The site on this aminopeptidase from Halobacteria posed a problem of mixed chemistry. Its helices, strands and loops placed acidic and basic side chains among aromatic, aliphatic and neutral polar groups, so a nanobody had to cover the surface while accommodating charges of both signs. All structures and binding outcomes described here came from computation, and none was measured in an experiment.

The target sequence was: MSDDGTAPEGIDTDGLALTYEEHERLKSLLHGNRFRTIAYAERRYLVLGAGGDGDVADRRMRVYDRLESRPDATAFRLEDFELTPDELALWASLYEHLCDRATHVVLVVEDYEGGYVWEMGYLFHENVRGKVWVLKRTYDDEKTERTRYDNGMAASHLRLLENADRTHRWRDGDDLERALERVP

The starting nanobody sequence was: QVQLVESGGGLVQAGGSLRLSCAASGFTGKILAMHWYRQAPGKEREWVAAILFSGGSQHYADSVKGRFTISRDNAKNTVYLQMNSLKPEDTAVYYCNVNYKDSRGRMKEYWGQGTQVTVSA

Modelled complex:
């Protein structure tokens, strides 16, 4: 008797199910030392935002480093688990587990574009939404601000996550660190 | 360059005590946590205890709670496992494991070579 079921609802994987190999790898990751180390920290910061190289990624890395340096804390990113980009279902499943384990989800936003938009779907889940903190960039030029933030579906979704008490605006790197200080 | 050196294993009678040490060196990143695992002959490696470097919190498998204590010496970058009230079923090779962040912020792990603990009836 083979499995003919579908993936559980509530996972933003477009209904993708894990292969046997992906399921076994997920079990290995969840039972591994990295996940265990995260699970035991008192404050567990999942950091979201643009990856890769460049100034945007460097600013996200600074947020990551500062959160990691806090007492009884660890910061982590989905990239820390070294999945390949074509392992979408495994990425989505691990992401949900990381969101569930996090005490804070810290989203570093400089625009409503970029690859992290698919990650936002799970943040609306009721057990995650209340622990989302947004560090949102402000641009002095109104046209730039519109261009960065007024672009369709992503704008609608991100605005729903931006709670006034847990959204902090910043203009540059020094200001970003001050905004970060307001994340407990 | 990265090294974990376990020591303190040996032969002890049931009810006795041993103290294992794990000295870490050569890490260019930040150590997040150190773990002890053990592997008995013919069995899978099992987790025993962990200590987080950020706040020193300690965690134990149910099978060793109340008998084993993990601790840390920050000055020597060394972690200890004090094992009291040892039982024959505690016989295993004990491994130290470290989780650390490399210079790019990626979480990594590294294993020591292990130290033998033998508990005779």
């Amino acid at each position: 008797m083979s499995d003919d079921g579908t993936a559980p609802e509530g996972i933003d994987t477009d209904g993708l199910a894990l292969t046997y190999e992906e399921h076994e790898r997920l079990k290995s990751l969840l039972h591994g030392n990295r996940f265990r180390t995260i699970a035991y920290a008192e404050r567990r910061y999942l950091v979201l935002g643009a990856g890769g190289d460049g100034d945007v990624a460097d600013r996200r890395m600074r947020v990551y480093d500062r959160l990691e340096s806090r007492p009884d804390a660890t910061a982590f990113r989905l990239e820390d688990f070294e999945l390949t980009p074509d392992e979408l279902a495994l990425w989505a499943s691990l992401y949900e587990h990381l969101c569930d384990r996090a005490t804070h989800v810290v989203l570093v936003v400089e625009d409503y574009e970029g690859g992290y938009v698919w990650e936002m779907g799970y943040l609306f889940h009721e057990n995650v939404r209340g622990k989302v903190w947004v560090l949102k960039r402000t641009y002095d030029d109104e046209k730039t601000e519109r261009t960065r933030y007024d672009n369709g579906m992503a704008a609608s979704h991100l605005r729903l996550l931006e709670n006034a008490d847990r959204t902090h605006r910043w203009r540059d790197g020094d200001d970003l660190e001050r905004a970060l200080e307001r994340v407990p | 360059q990265v090294q974990l050196v376990e020591s303190g294993g040996g032969l002890v009678q049931a009810g006795g005590s041993l103290r294992l040490s794990c000295a870490a060196s050569g890490f260019t990143g930040k150590i997040l946590a150190m773990h002890w695992y053990r592997q008995a002959p013919g069995k899978e490696r099992e987790w025993v205890a962990a200590i987080l470097f950020s706040g020193g919190s300690q965690h134990y498998a149910d099978s060793v709670k109340g008998r084993f204590t993990i601790s840390r010496d920050n000055a020597k970058n060394t972690v200890y496992l004090q094992m009291n009230s040892l039982k024959p079923e505690d016989t295993a090779v004990y491994y130290c494991n470290v989780n650390y962040k490399d210079s790019r912020g990626r979480m990594k792990e590294y294993w020591g070579q292990g130290t033998q603990v033998t508990v005779s009836a």

Residues were numbered sequentially along each chain, without an antibody numbering scheme. In the starting model, the binder's CDR1, framework and CDR2 lay against target N33, R36, T37 and Y40, while CDR3 reached target R34, Y64, E68, R77 and D80. Each trial made replacements in the best design so far, the incumbent, and was compared with it.

Trial 1 made the replacement S54K in CDR2, which was predicted to strengthen binding greatly. The serine had hydrogen-bonded to the backbone of target R70, D72 and A73. The lysine kept the bonds to R70 and A73, added one to the backbone of target E68, formed a salt bridge with that glutamate and lay along target P71 and D72. Binder K30 lost its packing against E68. A long side chain ending in a cationic donor probably suited this cluster of backbone oxygens beside a carboxylate. The variant became the incumbent.

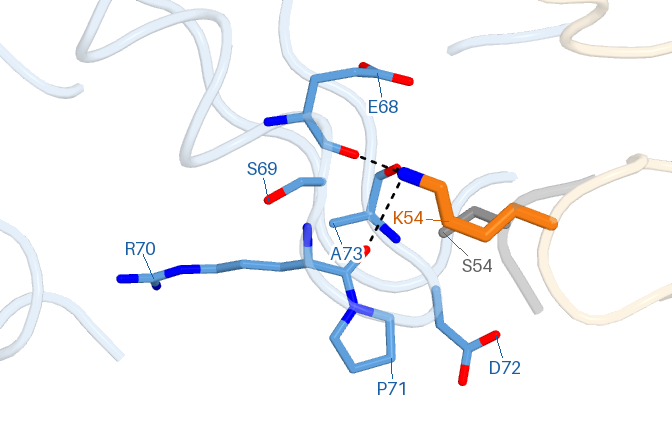
S54K with target E68, R70, P71, D72 and A73, showing the old side chain in gray, the new one in orange and target residues in blue. Dashes in these pictures mark polar contacts in a single prediction; the text goes by what most predictions agree on, which may be fewer bonds.

Trial 2 combined L32M and A33K in CDR1, and the modelled interaction became much weaker. Both original residues had rested against target T37, whereas the variant could not be placed reliably on the target. A lysine may have been too large for the alanine's space, but the two effects could not be separated. Neither replacement was kept.

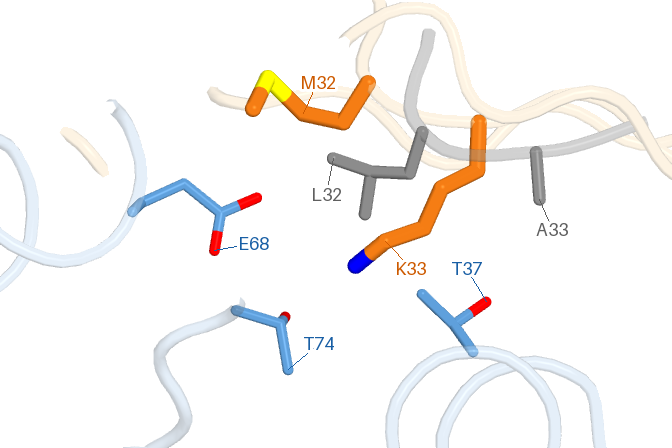
L32M and A33K with target T37, E68 and T74.

In trial 3, K54F was predicted to impair binding. The ring touched target T37, A41, D72, A73 and T74, but it could reproduce neither the lysine's backbone hydrogen bonds nor its salt bridge with target E68. Broader packing apparently did not repay the loss of these polar interactions, and K54 stayed.

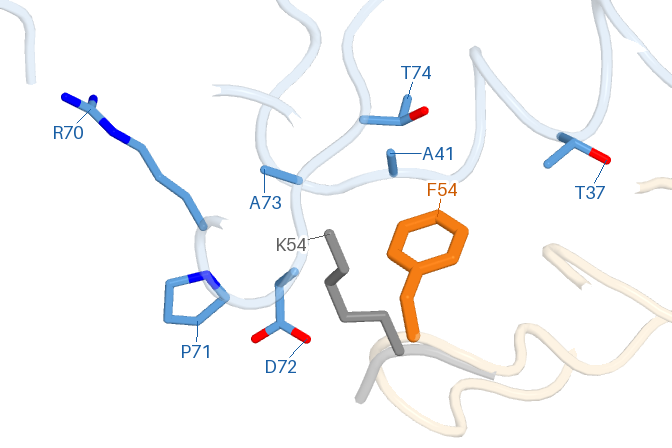
K54F with target T37, A41, D72, A73 and T74.

Trial 4 paired K54R with N99D in CDR3, giving a variant predicted to bind far more weakly. No dependable pose emerged. Arginine preserved the positive charge near target E68 but changed the size and geometry of the donor group, while aspartate removed the amide donor from a residue that had hydrogen-bonded to target T37. Either could have been responsible, and both were discarded.

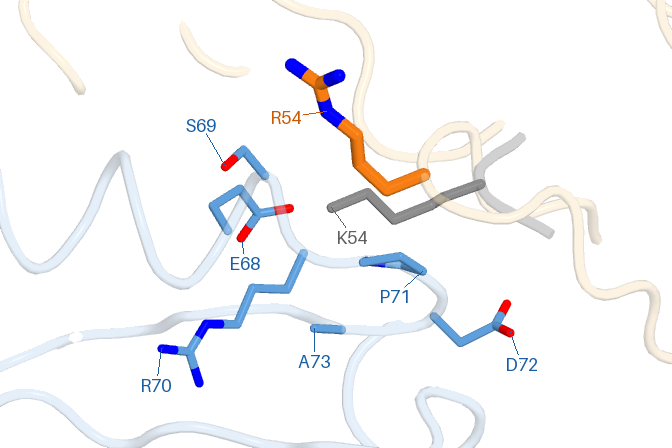
K54R with target E68, R70, D72 and A73.

Trial 5 introduced L32E in CDR1 and R104K in CDR3, leaving predicted binding essentially unchanged. The glutamate retained the leucine's contact with target T37 and gained a hydrogen bond to target T74, but it came close to the like charge of target E68, and these effects may have cancelled. Binder K104 kept the arginine's hydrogen bond to target R77, made through the binder's backbone. The incumbent was retained.

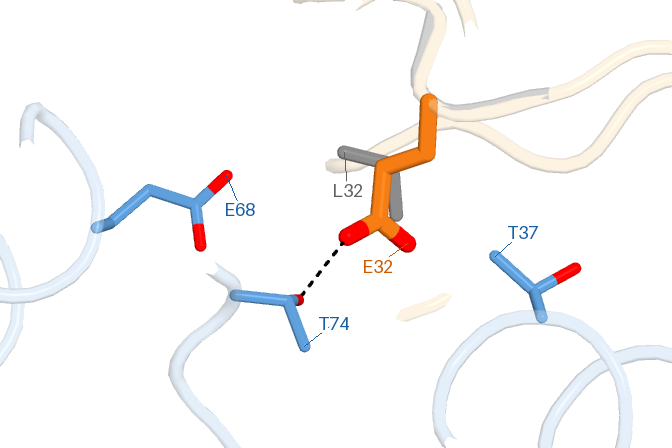
L32E with target T37, E68 and T74.

With K54I in trial 6, the modelled interaction weakened sharply. The variant had no trustworthy pose from which to read contacts. A branched, nonpolar side chain could not supply the lysine's bonds to target E68, R70 and A73, which plausibly explained the loss. The replacement was dropped.

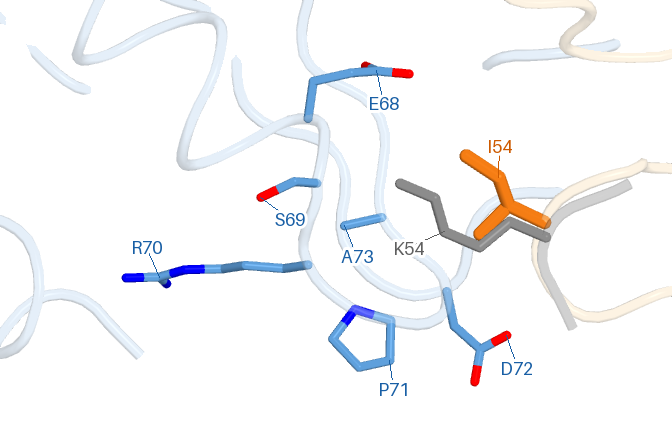
K54I with target E68, R70, D72 and A73.

Trial 7 combined G55S in CDR2 with G105P in CDR3 and was predicted to improve binding. The serine, like the glycine before it, only grazed target D72. At binder position 105, a backbone hydrogen bond to target Y64 gave way to packing against target M61 and Y64, and the proline took over from binder R104 the backbone bond to target R77. Binder R106 settled against target D80, though near the like charge of R77. Proline may have covered the nonpolar patch while stiffening the loop, but this trial did not isolate its contribution. Both replacements entered the incumbent.

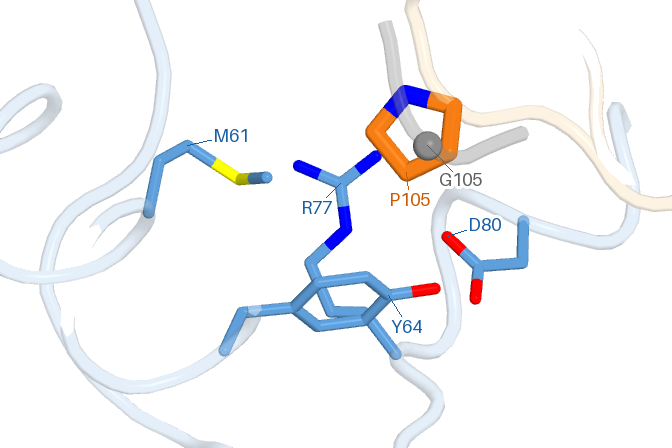
G105P with target M61, Y64, R77 and D80.

Trial 8 tested P105Q, which was predicted to weaken binding. Glutamine still lay against target M61 and Y64, and it hydrogen-bonded to target D65 and, through its own backbone, to Y64. However, the bond to target R77 disappeared, as did one from binder R106 to the backbone of target E79. The loop conformation supported by proline therefore seemed more valuable than the new polar contacts, and P105 stayed.

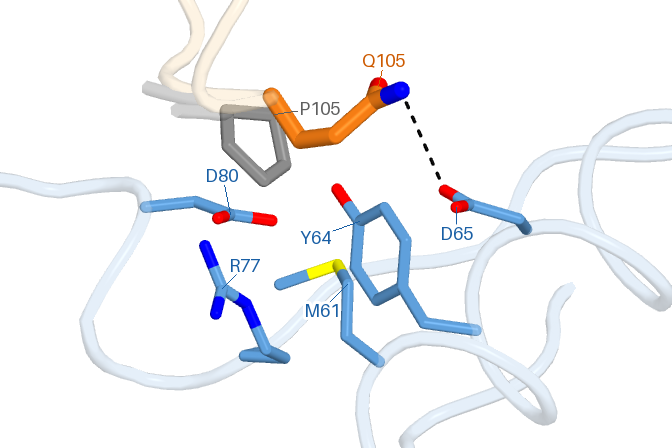
P105Q with target M61, Y64, D65 and R77.

In trial 9, M107W and E109D in CDR3 gave a design predicted to bind more tightly. Tryptophan kept the methionine's backbone hydrogen bond to target R34 and its packing against target R34, I38 and D80, and extended to target T37, although a backbone bond with D80 was lost. The glutamate had made only marginal contact with target N33 and R34, whereas the shorter aspartate formed a salt bridge with R34. Fuller coverage by the indole and better charge pairing were both plausible contributors. The pair was carried forward.

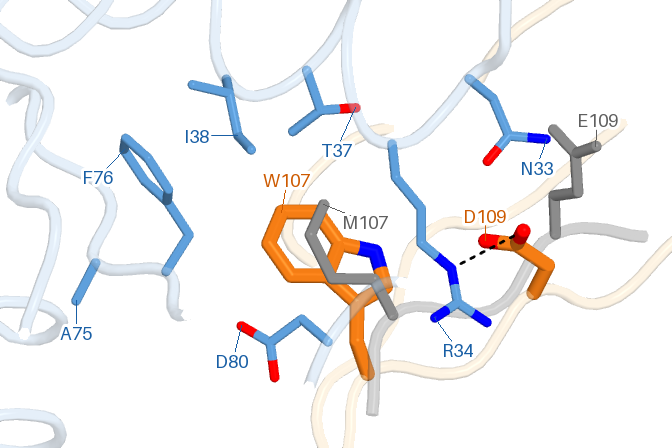
M107W and E109D with target N33, R34, T37, I38 and D80.

Trial 10 made H59V in CDR2 together with W107K, and binding was predicted to be severely impaired. The model found no reliable arrangement of the complex. Valine removed a ring that had rested on target Y40, and lysine exchanged the broad indole for a positive charge near target R34. The cost could not be assigned to either alone, and neither was adopted.

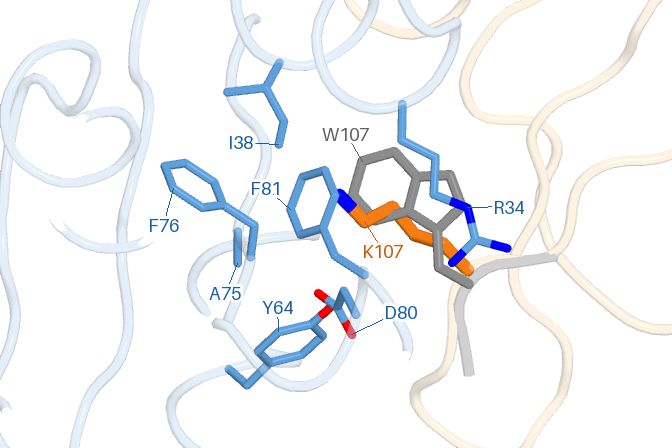
W107K, with the variant laid onto the earlier design's pose, beside target R34, I38 and D80.

In trial 11, D109I left the modelled interaction about as strong as before. Isoleucine gave up the salt bridge with target R34 and instead pressed against target N33 and R34, while binder H35 and N97 lost their packing against N33. The salt bridge thus appeared replaceable by nonpolar contact. D109 remained in the incumbent.

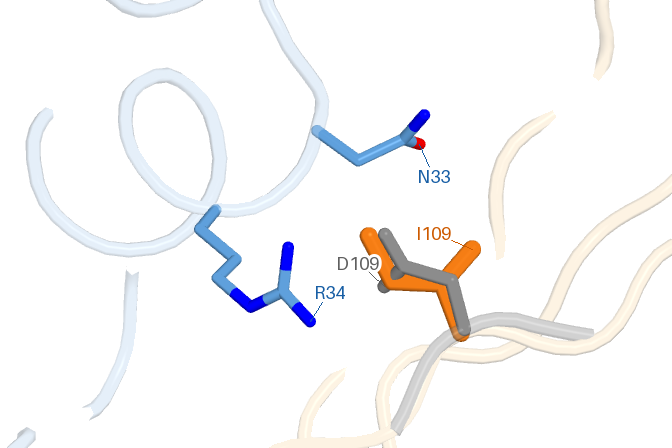
D109I with target N33 and R34.

Trial 12 combined N97W and W107E in CDR3 and was predicted to weaken binding greatly. Its pose was too uncertain to interpret. Tryptophan may have crowded target N33, which the small asparagine had touched, while glutamate removed aromatic packing and would have put a negative charge near target D80. These explanations could not be distinguished, and the variant was set aside.

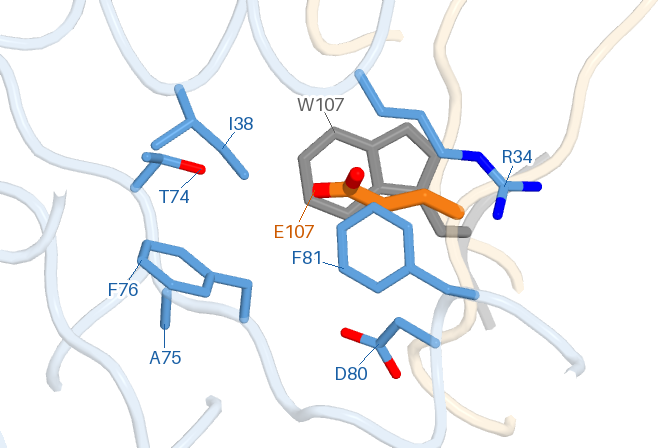
W107E with target R34, I38 and D80.

The K54H variant of trial 13 was predicted to bind more weakly. Histidine only brushed target S69, R70 and D72, losing the lysine's hydrogen bonds and salt bridge. Binder K30 took up both kinds of interaction with target E68, apparently without fully compensating. The shorter, largely neutral imidazole probably lacked the reach and charge that suited this position, so K54 was kept.

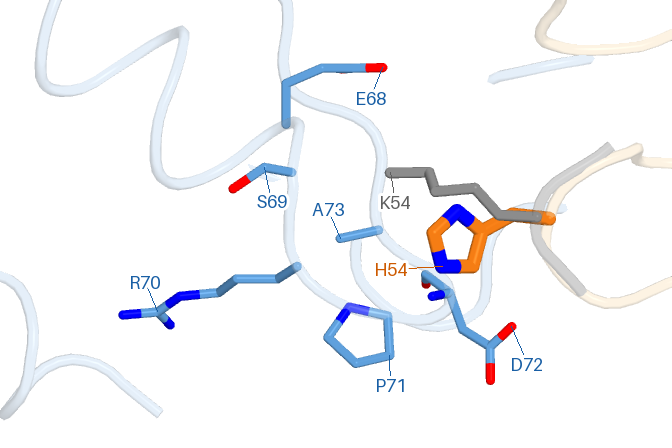
K54H with target E68, S69, R70 and D72.

Trial 14 made K101L in CDR3, and the modelled interaction became far weaker. Leucine preserved the packing against target Y64 and E68, but lost the salt bridge with E68 and the hydrogen bonds to Y64 and the backbone of target A75. Because no other residue was replaced, this pointed to the lysine's ammonium group as the important feature. The incumbent stood.

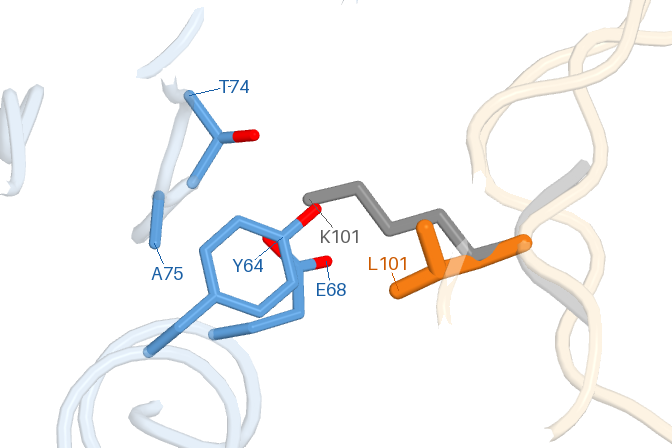
K101L with target Y64, E68 and A75.

Trial 15 paired S55N with K101M, and a large loss of binding was predicted. Asparagine, like serine, scarcely reached target D72. Methionine made only slight contact with target Y64 and none of the lysine's polar interactions, and binder A33 and H35 lost contacts with target T37. Given the leucine result, the missing ammonium group was the likelier cause, although S55N was not tested alone. Neither replacement was retained.

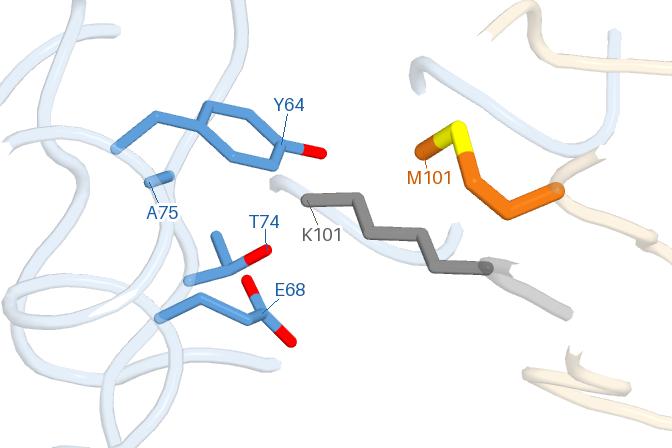
K101M with target Y64, E68 and A75.

The best design overall was that of trial 9, carrying S54K, G55S, G105P, M107W and E109D. Its interface was modelled with confidence, and it was predicted to bind far more tightly than the starting nanobody.

Its sequence was: QVQLVESGGGLVQAGGSLRLSCAASGFTGKILAMHWYRQAPGKEREWVAAILFKSGSQHYADSVKGRFTISRDNAKNTVYLQMNSLKPEDTAVYYCNVNYKDSRPRWKDYWGQGTQVTVSA

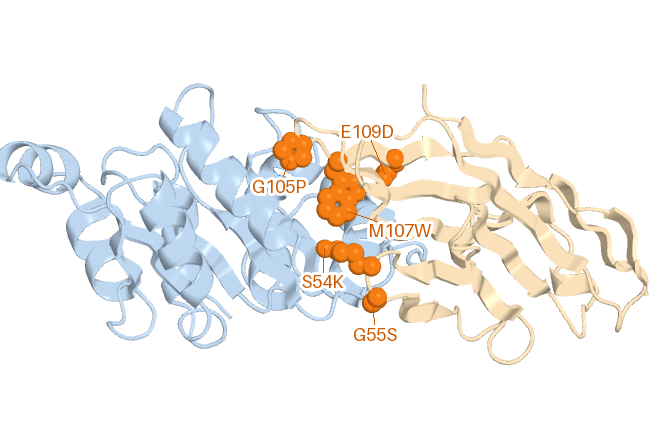
The final complex, with the target in pale blue, the binder in pale orange and side chains that differ from the start as orange spheres.

The predictions most clearly favored lysines at binder positions 54 and 101, each pairing with target E68 and donating hydrogen bonds to nearby backbone oxygens. They also favored proline at 105 against target M61 and Y64. Tryptophan at 107 across target R34, T37 and I38 was supported too, though only in combined replacements, while position 109 accepted either aspartate or isoleucine beside R34. Binder H35, N97 and N99 around target N33, A33 against target T37, and W47, L52 and H59 against target Y40 completed the interface but were not varied individually. The models argued against exchanging either lysine for an uncharged residue, or the proline for glutamine. More tentatively, they disfavored a charge at binder position 107 and bulky side chains at 33 and 97.